# Designing an antibody against a DUF1492 domain-containing protein

The target is a DUF1492 domain-containing protein: MTVKEFLNDVRRQHARVEACKERLKEIECEVISLKSPQLGDKIQSNSVKSLDEVICRLELKRAETSREFIRLMDMQDKAETLISCEKDHDRWSVLYRRYILNQKWEKIAAEINLDLRWIYRLHGQGLVDLENTPLKATIDM

The starting antibody Fv, numbered sequentially along each chain: VH: EVKLEESGGGLVQPGGSMKLSCAASGFTFSDHNMDWVRQSPEKGLEWVAEILTKRYNYAIHYAESVKGRFTVSRDDSKSSVYLQMNSLRAEDTGIYYCSGFDLEYWGQGTLVTVSA VL: QVVLTQSPGIMSASPGEKVTITCSASSSLYVMYWFQQKPGTSPKLWIYSTNILASGVPARFRGSGSGTSYSLTISRMEAEDAATYYCQQAVTNLQTFGGGTKLEIK

Modelled complex:
Amino acid sequence: MTVKEFLNDVRRQHARVEACKERLKEIECEVISLKSPQLGDKIQSNSVKSLDEVICRLELKRAETSREFIRLMDMQDKAETLISCEKDHDRWSVLYRRYILNQKWEKIAAEINLDLRWIYRLHGQGLVDLENTPLKATIDM
Amino acid sequence: EVKLEESGGGLVQPGGSMKLSCAASGFTFSDHNMDWVRQSPEKGLEWVAEILTKRYNYAIHYAESVKGRFTVSRDDSKSSVYLQMNSLRAEDTGIYYCSGFDLEYWGQGTLVTVSA
Amino acid sequence: QVVLTQSPGIMSASPGEKVTITCSASSSLYVMYWFQQKPGTSPKLWIYSTNILASGVPARFRGSGSGTSYSLTISRMEAEDAATYYCQQAVTNLQTFGGGTKLEIK
């Protein structure tokens, strides 16, 4: 696995965790809505089953979100260790902002105050530097 | 409004020399790397050289085809970039563009003809 | 240095036809740039970062690719799209352009 492939996987895993969080928030809102008092309405087994079903989905989604977040933390720890090998300040900053802070390219350019195309050059040079480091072997473990 | 205007092109014999200039306005020139790009019917677009900003110690990179013969320089106080071309060859014939902002802004170009 | 090979060198398309231009790199890259040039004018940055359209570029254009294979696609050809297109990389300090693809309207 190349450094480029690994770091892209870190960003994809981050996006997966964010999607899990959004879905979890939707299910939490559904539980709150079903717990609302309903005057005179004692919908028997159907109402109780619907709430129980949503609570079950909530707990399953919480467990999934926790697993995906733990995976992300492990991947980010490896990525941060790898990125620390970069000695050029600008190349390091681009890699760190892109893969640890998950910033969009336009924000990275604005924060560093460099042209966007130069940000891409620094990024490419940084990836080559990391591909040549002995620490690359750790991303396969 | 960003403007780049090349000048100094013309006819020159093989082995001769020529200096191109590019005057820039409408932006903070000292904050941007500058490039020279040339174009011919035979080779299409060909990057020639870049000169970086003070942040990168005015580092310079050349295409292999011109290295040792061409010298790029910049004068931030005049918002200008220059291309000194020596030992010119027929293969150097083309339109020379000055470009900035990640090749986003281009001048109109100046024609250089190297012919006996 | 990274050599960029464009294919085809010249092509024609009828209005409404889908057009695909390819750019192949001699070593793996992660971004590609595309320029459009019409006769008598300077090149214009058309697509940057592989898939992001420059300001004013019609939405019918799309860029894609990774590694050594990149492409520019026009979903439906229009007469104004007739031009020469160049791919370009600046990942290395020795920047390079492709040889160009001349796109003509039938």

All structures and effects on binding described here are computed predictions, not measurements.

## VL beside the target's Lys4 and Tyr120

The first design makes the replacements VL Tyr30→Trp/Val31→Leu/Ala90→Lys/Thr92→Lys, and predicted binding is weaker. In the starting complex, VL Tyr30 rests against the target's Lys4, His123 and Gly124, VL Val31 against Tyr120, and the VL Ala90 backbone hydrogen-bonds to Arg121. The variant cannot be placed reliably. Added bulk and lysines near a target arginine are plausible but unseparated causes.

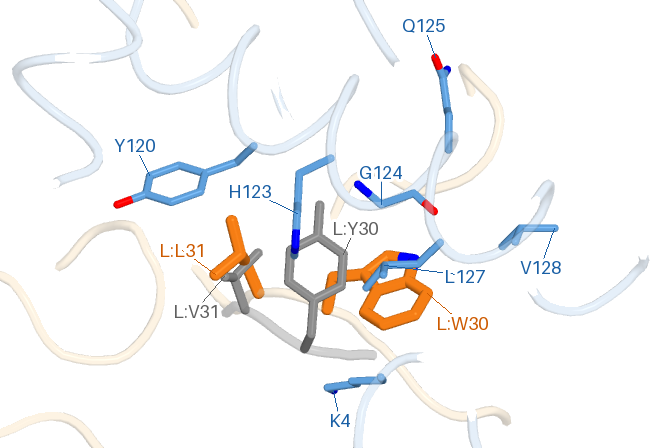
VL Tyr30→Trp/Val31→Leu overlaid on the earlier pose near target Lys4, Tyr120 and His123, with old side chains gray, new ones orange and target residues blue. Each close-up shows one of several predicted models, with close polar atoms joined by dashes; the text goes by what most predictions agree on, which may be fewer bonds.

VL Ser49→Arg weakens predicted binding. The serine sits against target Tyr120 and hydrogen-bonds to it. With arginine the pose is uncertain, which suggests that a long, charged side chain suits this spot poorly.

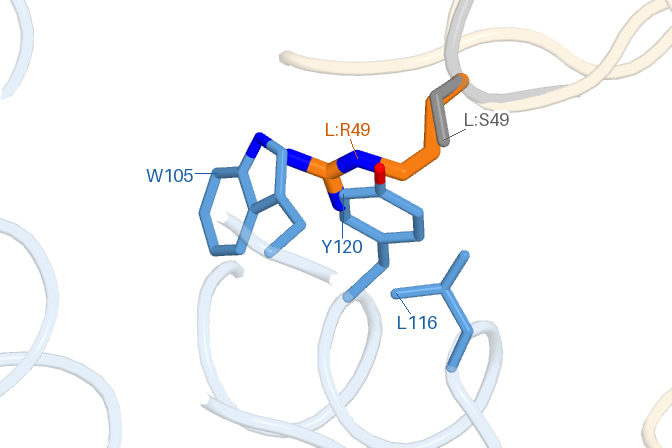
VL Ser49→Arg overlaid on the earlier pose, with target Trp105, Leu116 and Tyr120.

With VL Tyr30→Asp, predicted binding is stronger. Where the ring lay against target Lys4, the aspartate forms a salt bridge, while also hydrogen-bonding to His123 and contacting Tyr120. VL Ser28 gains a hydrogen bond to Lys4. Pairing the lysine's charge apparently outweighs the loss of hydrogen bonds from VH His32 to target Asp115 and from VH Arg55 to the Ile112 backbone. This design becomes the parent sequence, on which further replacements are made.

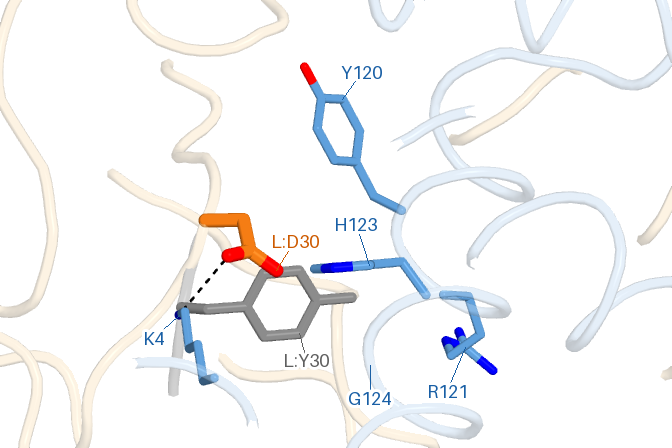
VL Tyr30→Asp with target Lys4, Tyr120 and His123.

## The CDR3 loops and their neighbours

VH Tyr56→Gln/Leu103→Phe with VL Asn93→Ser/Gln95→Arg gives much weaker predicted binding. In the parent sequence, VH Tyr56 hydrogen-bonds to target Asp90 and Trp118, VH Leu103 lies against Arg117, and VL Asn93 hydrogen-bonds to Arg121 and Gln125. No dependable pose emerges. Disturbing these contacts while adding an arginine beside the target's own could explain the drop.

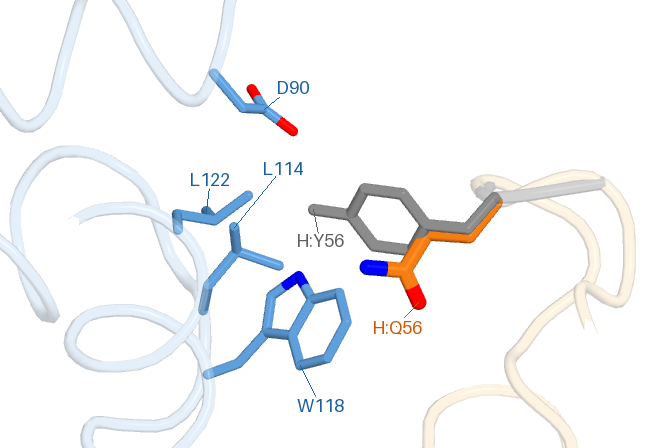
VH Tyr56→Gln overlaid on the earlier pose, with target Asp90, Leu114 and Trp118.

For VH Leu103→Met with VL Leu29→Val/Asp30→Glu/Asn93→Leu, predicted binding is weaker. Glutamate keeps the charge that faced target Lys4, but leucine cannot make the side-chain hydrogen bonds of VL Asn93. The pose is unresolved, so no single replacement can be blamed.

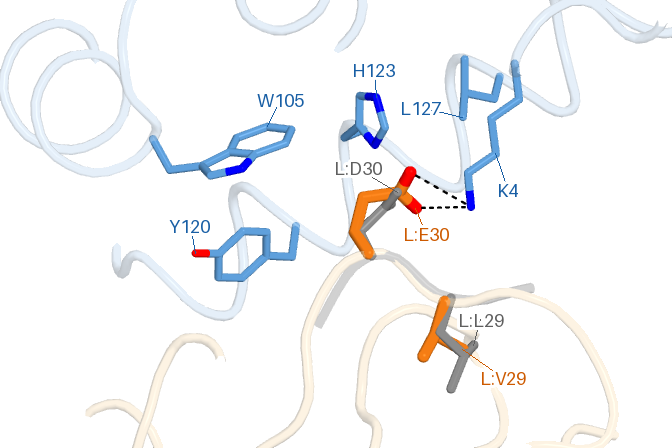
VL Asp30→Glu/Leu29→Val with target Lys4, Tyr120 and His123.

VL Thr92→Asn leaves predicted binding weaker. The threonine's backbone hydrogen-bonds to target Arg121, whereas asparagine only grazes Gln125 and Val128. VL Ser28 and Asp30 also lose hydrogen bonds to Lys4 and His123. New VH contacts with Asp115 and Arg121 apparently fail to compensate.

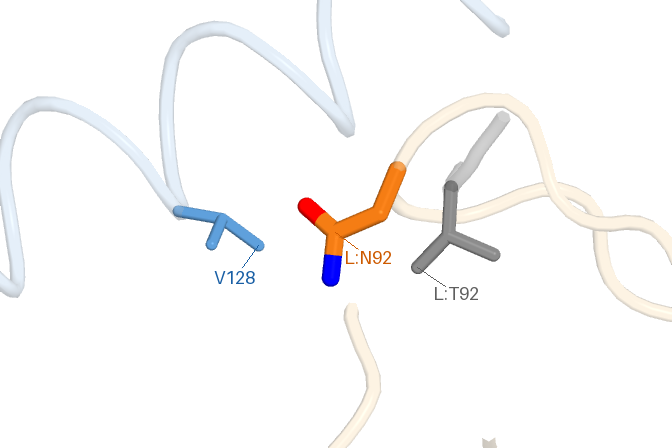
VL Thr92→Asn near target Val128, with the old binder overlaid on the new pose.

Combining VH Phe101→Arg with VL Asp30→Tyr/Val31→Ser/Thr92→Ser yields weaker predicted binding. The arginine forms a salt bridge to target Asp115, where phenylalanine had no stable contact. However, VL position 30 gives up its salt bridge to Lys4, position 31 leaves Tyr120, and position 92 loses its bond to Arg121. An attractive new charge pair need not rescue a design that sheds contacts elsewhere.

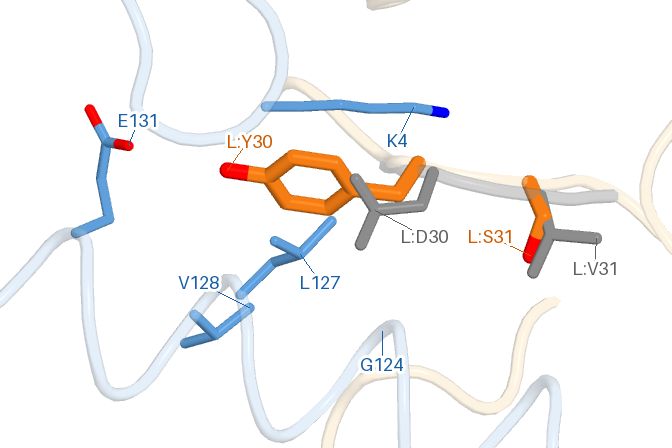
VL Asp30→Tyr/Val31→Ser near target Lys4, Leu127 and Val128, with the old binder overlaid on the new pose.

Predicted binding is weaker for VH Leu103→Gln with VL Gln95→Tyr. Leucine packed against target Arg117, but the polar glutamine hardly reaches it. The tyrosine, like the glutamine it replaces, makes only glancing contact. Hydrogen bonds from VL Ala90 to Arg121 and VL Ser28 to Lys4 disappear too, so the pair seems to loosen the interface with little in return.

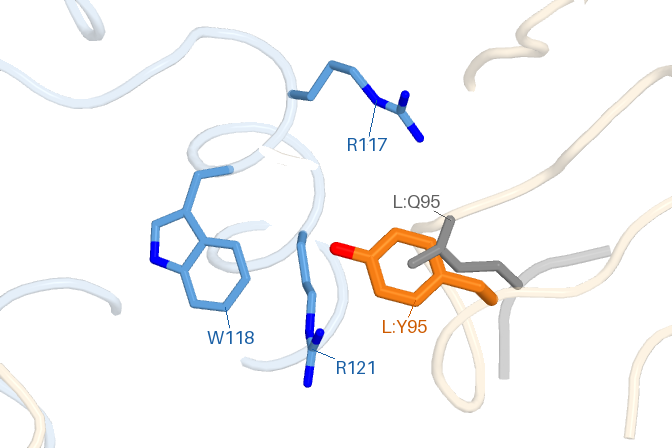
VL Gln95→Tyr with target Arg117, Trp118 and Arg121.

## Around the target's Asp115 loop and Arg121

VH Asp31→Asn/Thr53→Ile/Phe101→Pro with VL Leu29→Val strengthens predicted binding. The new side chains only brush the target: VH Asn31 and Pro101 at Asp115, VH Ile53 at Leu114, and VL Val29 at Lys4. The clearer change is next door, where VH His32 and the VH Asn33 backbone now hydrogen-bond to Asp115, although VH Asp102 loses a backbone bond to Arg117 and VL Asp30 leaves Tyr120. Removing a nearby negative charge or reshaping the loops may help, but no replacement is isolated. All four carry forward in the new parent sequence.

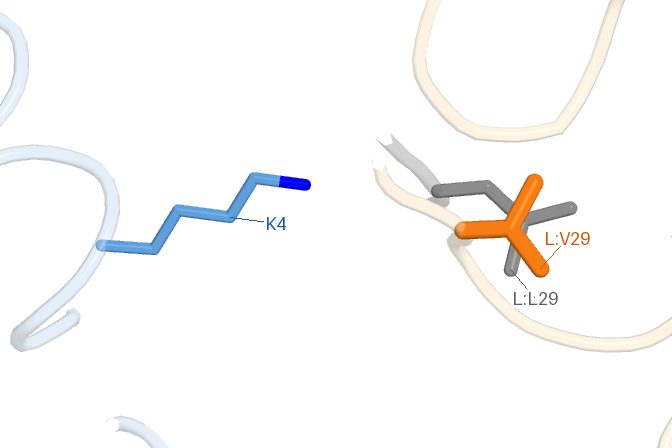
VL Leu29→Val with target Lys4.

On this background, VL Thr92→Asn again makes predicted binding weaker. The backbone hydrogen bond to target Arg121 fades to a slight touch. Since the bond involves the main chain, threonine's branched side chain probably helps by holding the loop in position.

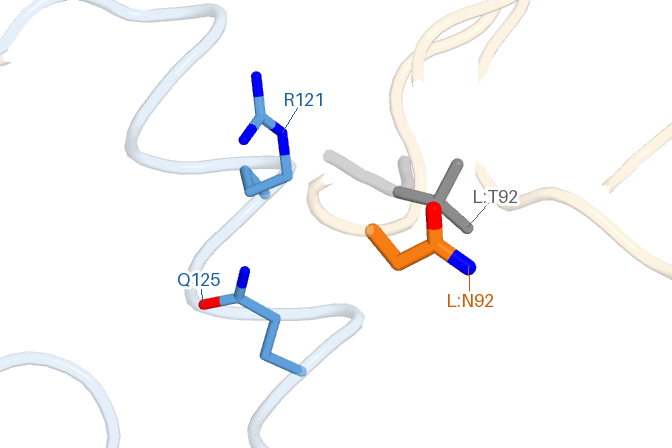
VL Thr92→Asn with target Arg121 and Gln125.

Weaker predicted binding follows VH Asp102→Glu. The aspartate nestles against target Asp115, Leu116 and Arg117 and hydrogen-bonds to the Leu116 and Arg117 backbone. Glutamate stays near the like charge of Asp115 but loses contact with Leu116, and VH His61 comes away from Trp118. The extra methylene likely spoils a close fit to the target's main chain.

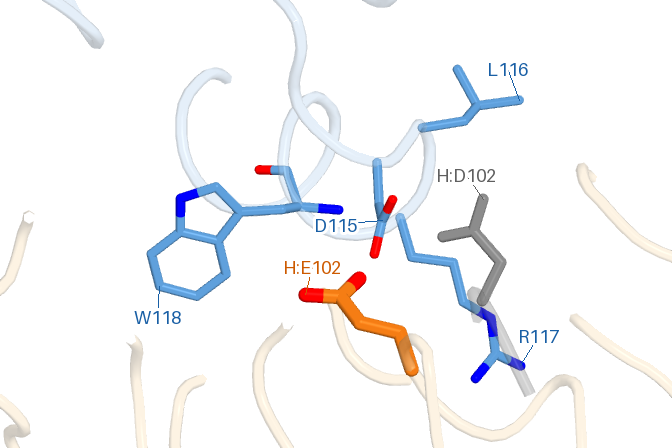
VH Asp102→Glu with target Asp115, Leu116, Arg117 and Trp118.

## VH CDR1 and CDR2 around the target's Trp118

With VH Glu50→Phe and VL Ile52→Leu/Ala90→Ile/Gln95→His, predicted binding is far weaker. In the parent sequence, VH Glu50 forms a salt bridge to target Arg121, the VL Ala90 backbone bonds to the same arginine, and VL Gln95 hydrogen-bonds to Arg117. The variant has no trustworthy pose. Crowding Arg121 with hydrophobic groups while removing its counter-charge is one possible explanation.

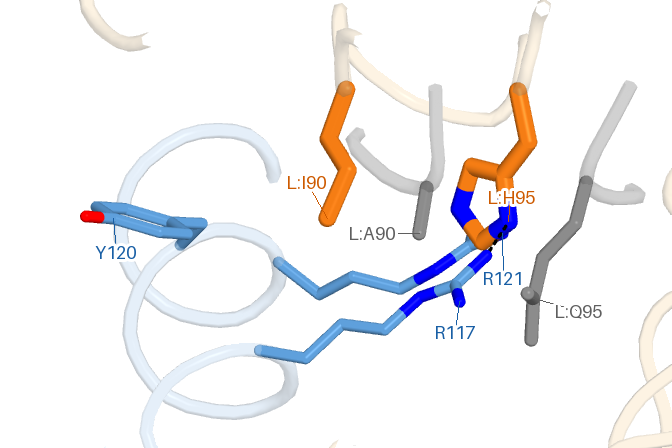
VL Ala90→Ile/Gln95→His with target Arg117, Tyr120 and Arg121.

VH Tyr56→Phe results in weaker predicted binding. The ring still lies against target Trp118 and also contacts Asp90 and Leu114, but the hydrogen bonds to Asp90 and Trp118 are gone. Only a hydroxyl has been removed, so packing alone appears insufficient here.

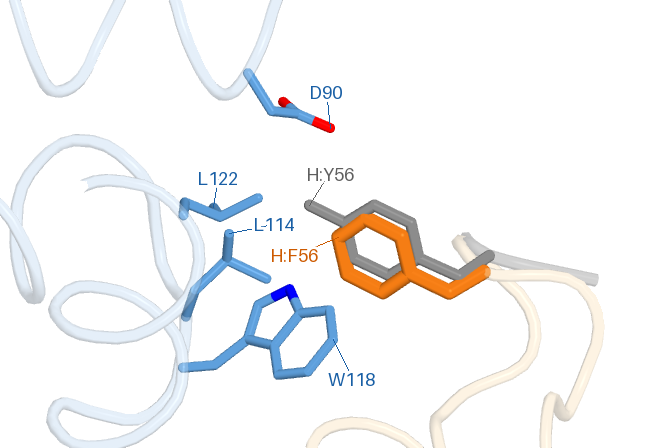
VH Tyr56→Phe with target Asp90, Leu114 and Trp118.

VH His32→Arg leaves predicted binding about the same. Histidine's hydrogen bond to target Asp115 becomes a salt bridge, and the arginine also bonds to Asn113. Elsewhere, VH Asp35 gains a salt bridge to Arg117, while VL Gln88 and Asn93 lose hydrogen bonds to Arg117 and Gln125. Gains and losses seem to cancel, and the parent sequence keeps histidine.

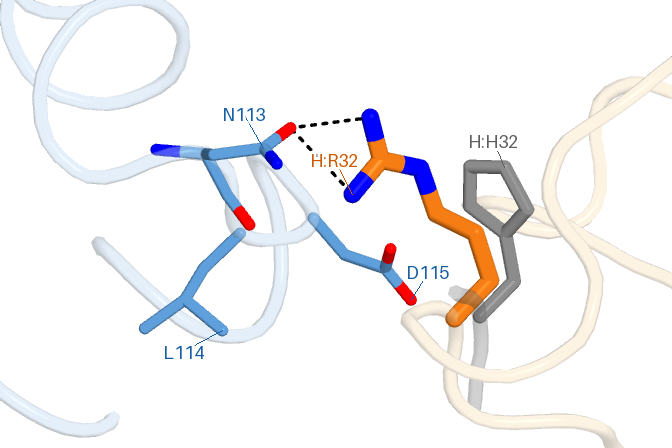
VH His32→Arg with target Asn113, Leu114 and Asp115.

For VH Asn31→Asp/Glu50→Leu, predicted binding is much weaker. This restores a negative charge near target Asp115 and removes the acid paired with Arg121, and the complex cannot be modelled with confidence. Both designs lacking VH Glu50 fare badly, which points to its salt bridge, although each carries other replacements.

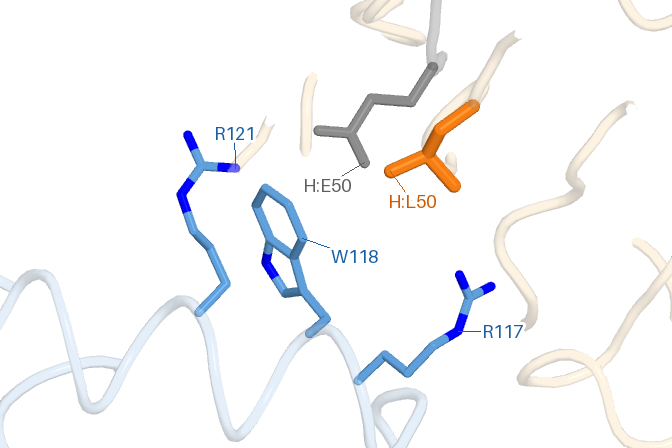
VH Glu50→Leu with target Arg117, Trp118 and Arg121.

## VL along the target's Tyr120, Lys4 and Arg117

VH Ile53→Thr/Glu104→Tyr with VL Val31→Asp/Thr92→Asn greatly weakens predicted binding. Neither new VH residue holds a contact with the target. VL Asp31 still lies against Tyr120, putting a charge where valine offered a nonpolar surface. VL position 92 again loses its bond to Arg121, and VL Asp30 its bond to His123. These changes do not fully explain so large a drop.

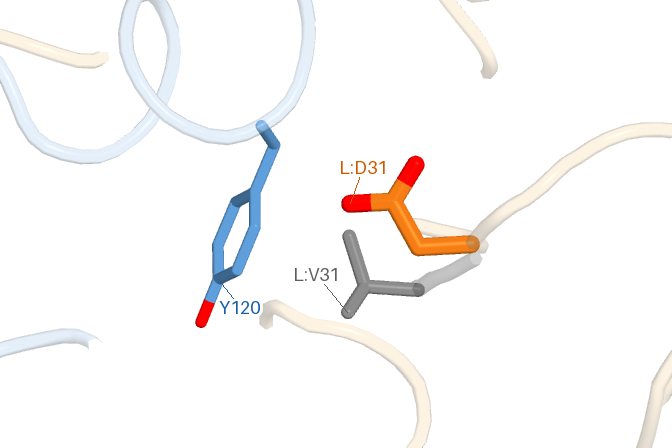
VL Val31→Asp with target Tyr120.

With VL Asp30→Glu/Gln88→Glu, predicted binding is stronger. Glu30 keeps the salt bridge to target Lys4 but drops the hydrogen bond to His123, while position 88 turns a hydrogen bond to Arg117 into a salt bridge. That new charge pair is a plausible source of the gain, though neither replacement is tested alone. Both are kept.

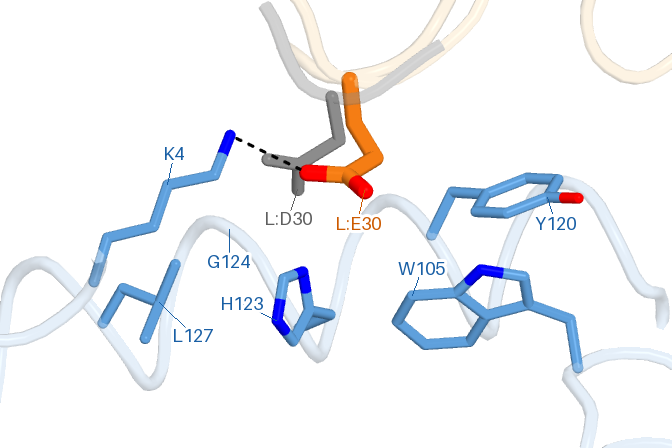
VL Asp30→Glu with target Lys4, Tyr120 and His123.

## The interface as a whole

This last design is the best overall, carrying VH Asp31→Asn/Thr53→Ile/Phe101→Pro and VL Leu29→Val/Tyr30→Glu/Gln88→Glu. Its predicted binding is far stronger than that of the starting antibody, and its modelled interface is moderately confident.

Its sequence is: VH: EVKLEESGGGLVQPGGSMKLSCAASGFTFSNHNMDWVRQSPEKGLEWVAEILIKRYNYAIHYAESVKGRFTVSRDDSKSSVYLQMNSLRAEDTGIYYCSGPDLEYWGQGTLVTVSA VL: QVVLTQSPGIMSASPGEKVTITCSASSSVEVMYWFQQKPGTSPKLWIYSTNILASGVPARFRGSGSGTSYSLTISRMEAEDAATYYCEQAVTNLQTFGGGTKLEIK

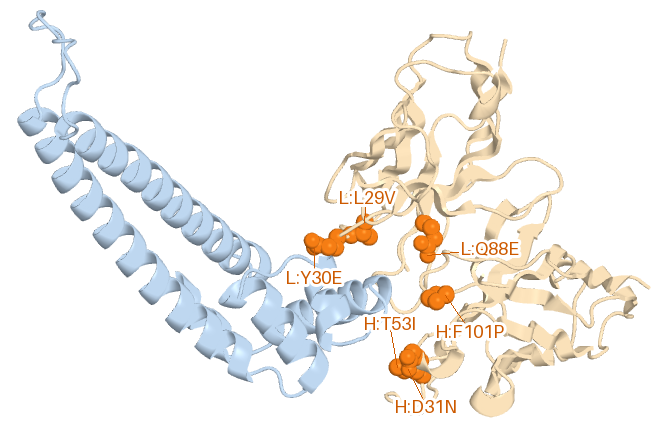
The final complex, with the target pale blue, the binder pale orange and side chains that differ from the start as orange spheres.

The predictions favor acidic partners for the target's basic residues: Asp or Glu at VL 30 for Lys4, Glu at VL 88 for Arg117, and Glu at VH 50 for Arg121. Around those arginines, they favor keeping VH Leu103 for packing and VL Ala90, Thr92, Asn93 and Gln95 for hydrogen bonding, although only Thr92 is tested alone.

Near the target's Asp115, the modelled interface takes a hydrogen-bond donor, His or Arg, at VH 32, and a short aspartate at VH 102 to meet the Leu116 and Arg117 backbone. Target Asp90 and Trp118 are best served by both the ring and the hydroxyl of VH Tyr56, with the untested VH Arg55 and Leu52 alongside. Target Tyr120 suits the small side chains of VL Val31 and Ser49.

The predictions argue against arginine at VL 49, asparagine at VL 92, glutamate at VH 102 and phenylalanine at VH 56. More tentatively, since the evidence comes from combined replacements, they discourage hydrophobic residues at VH 50 and added positive charge or bulk facing the target's Arg117 and Arg121.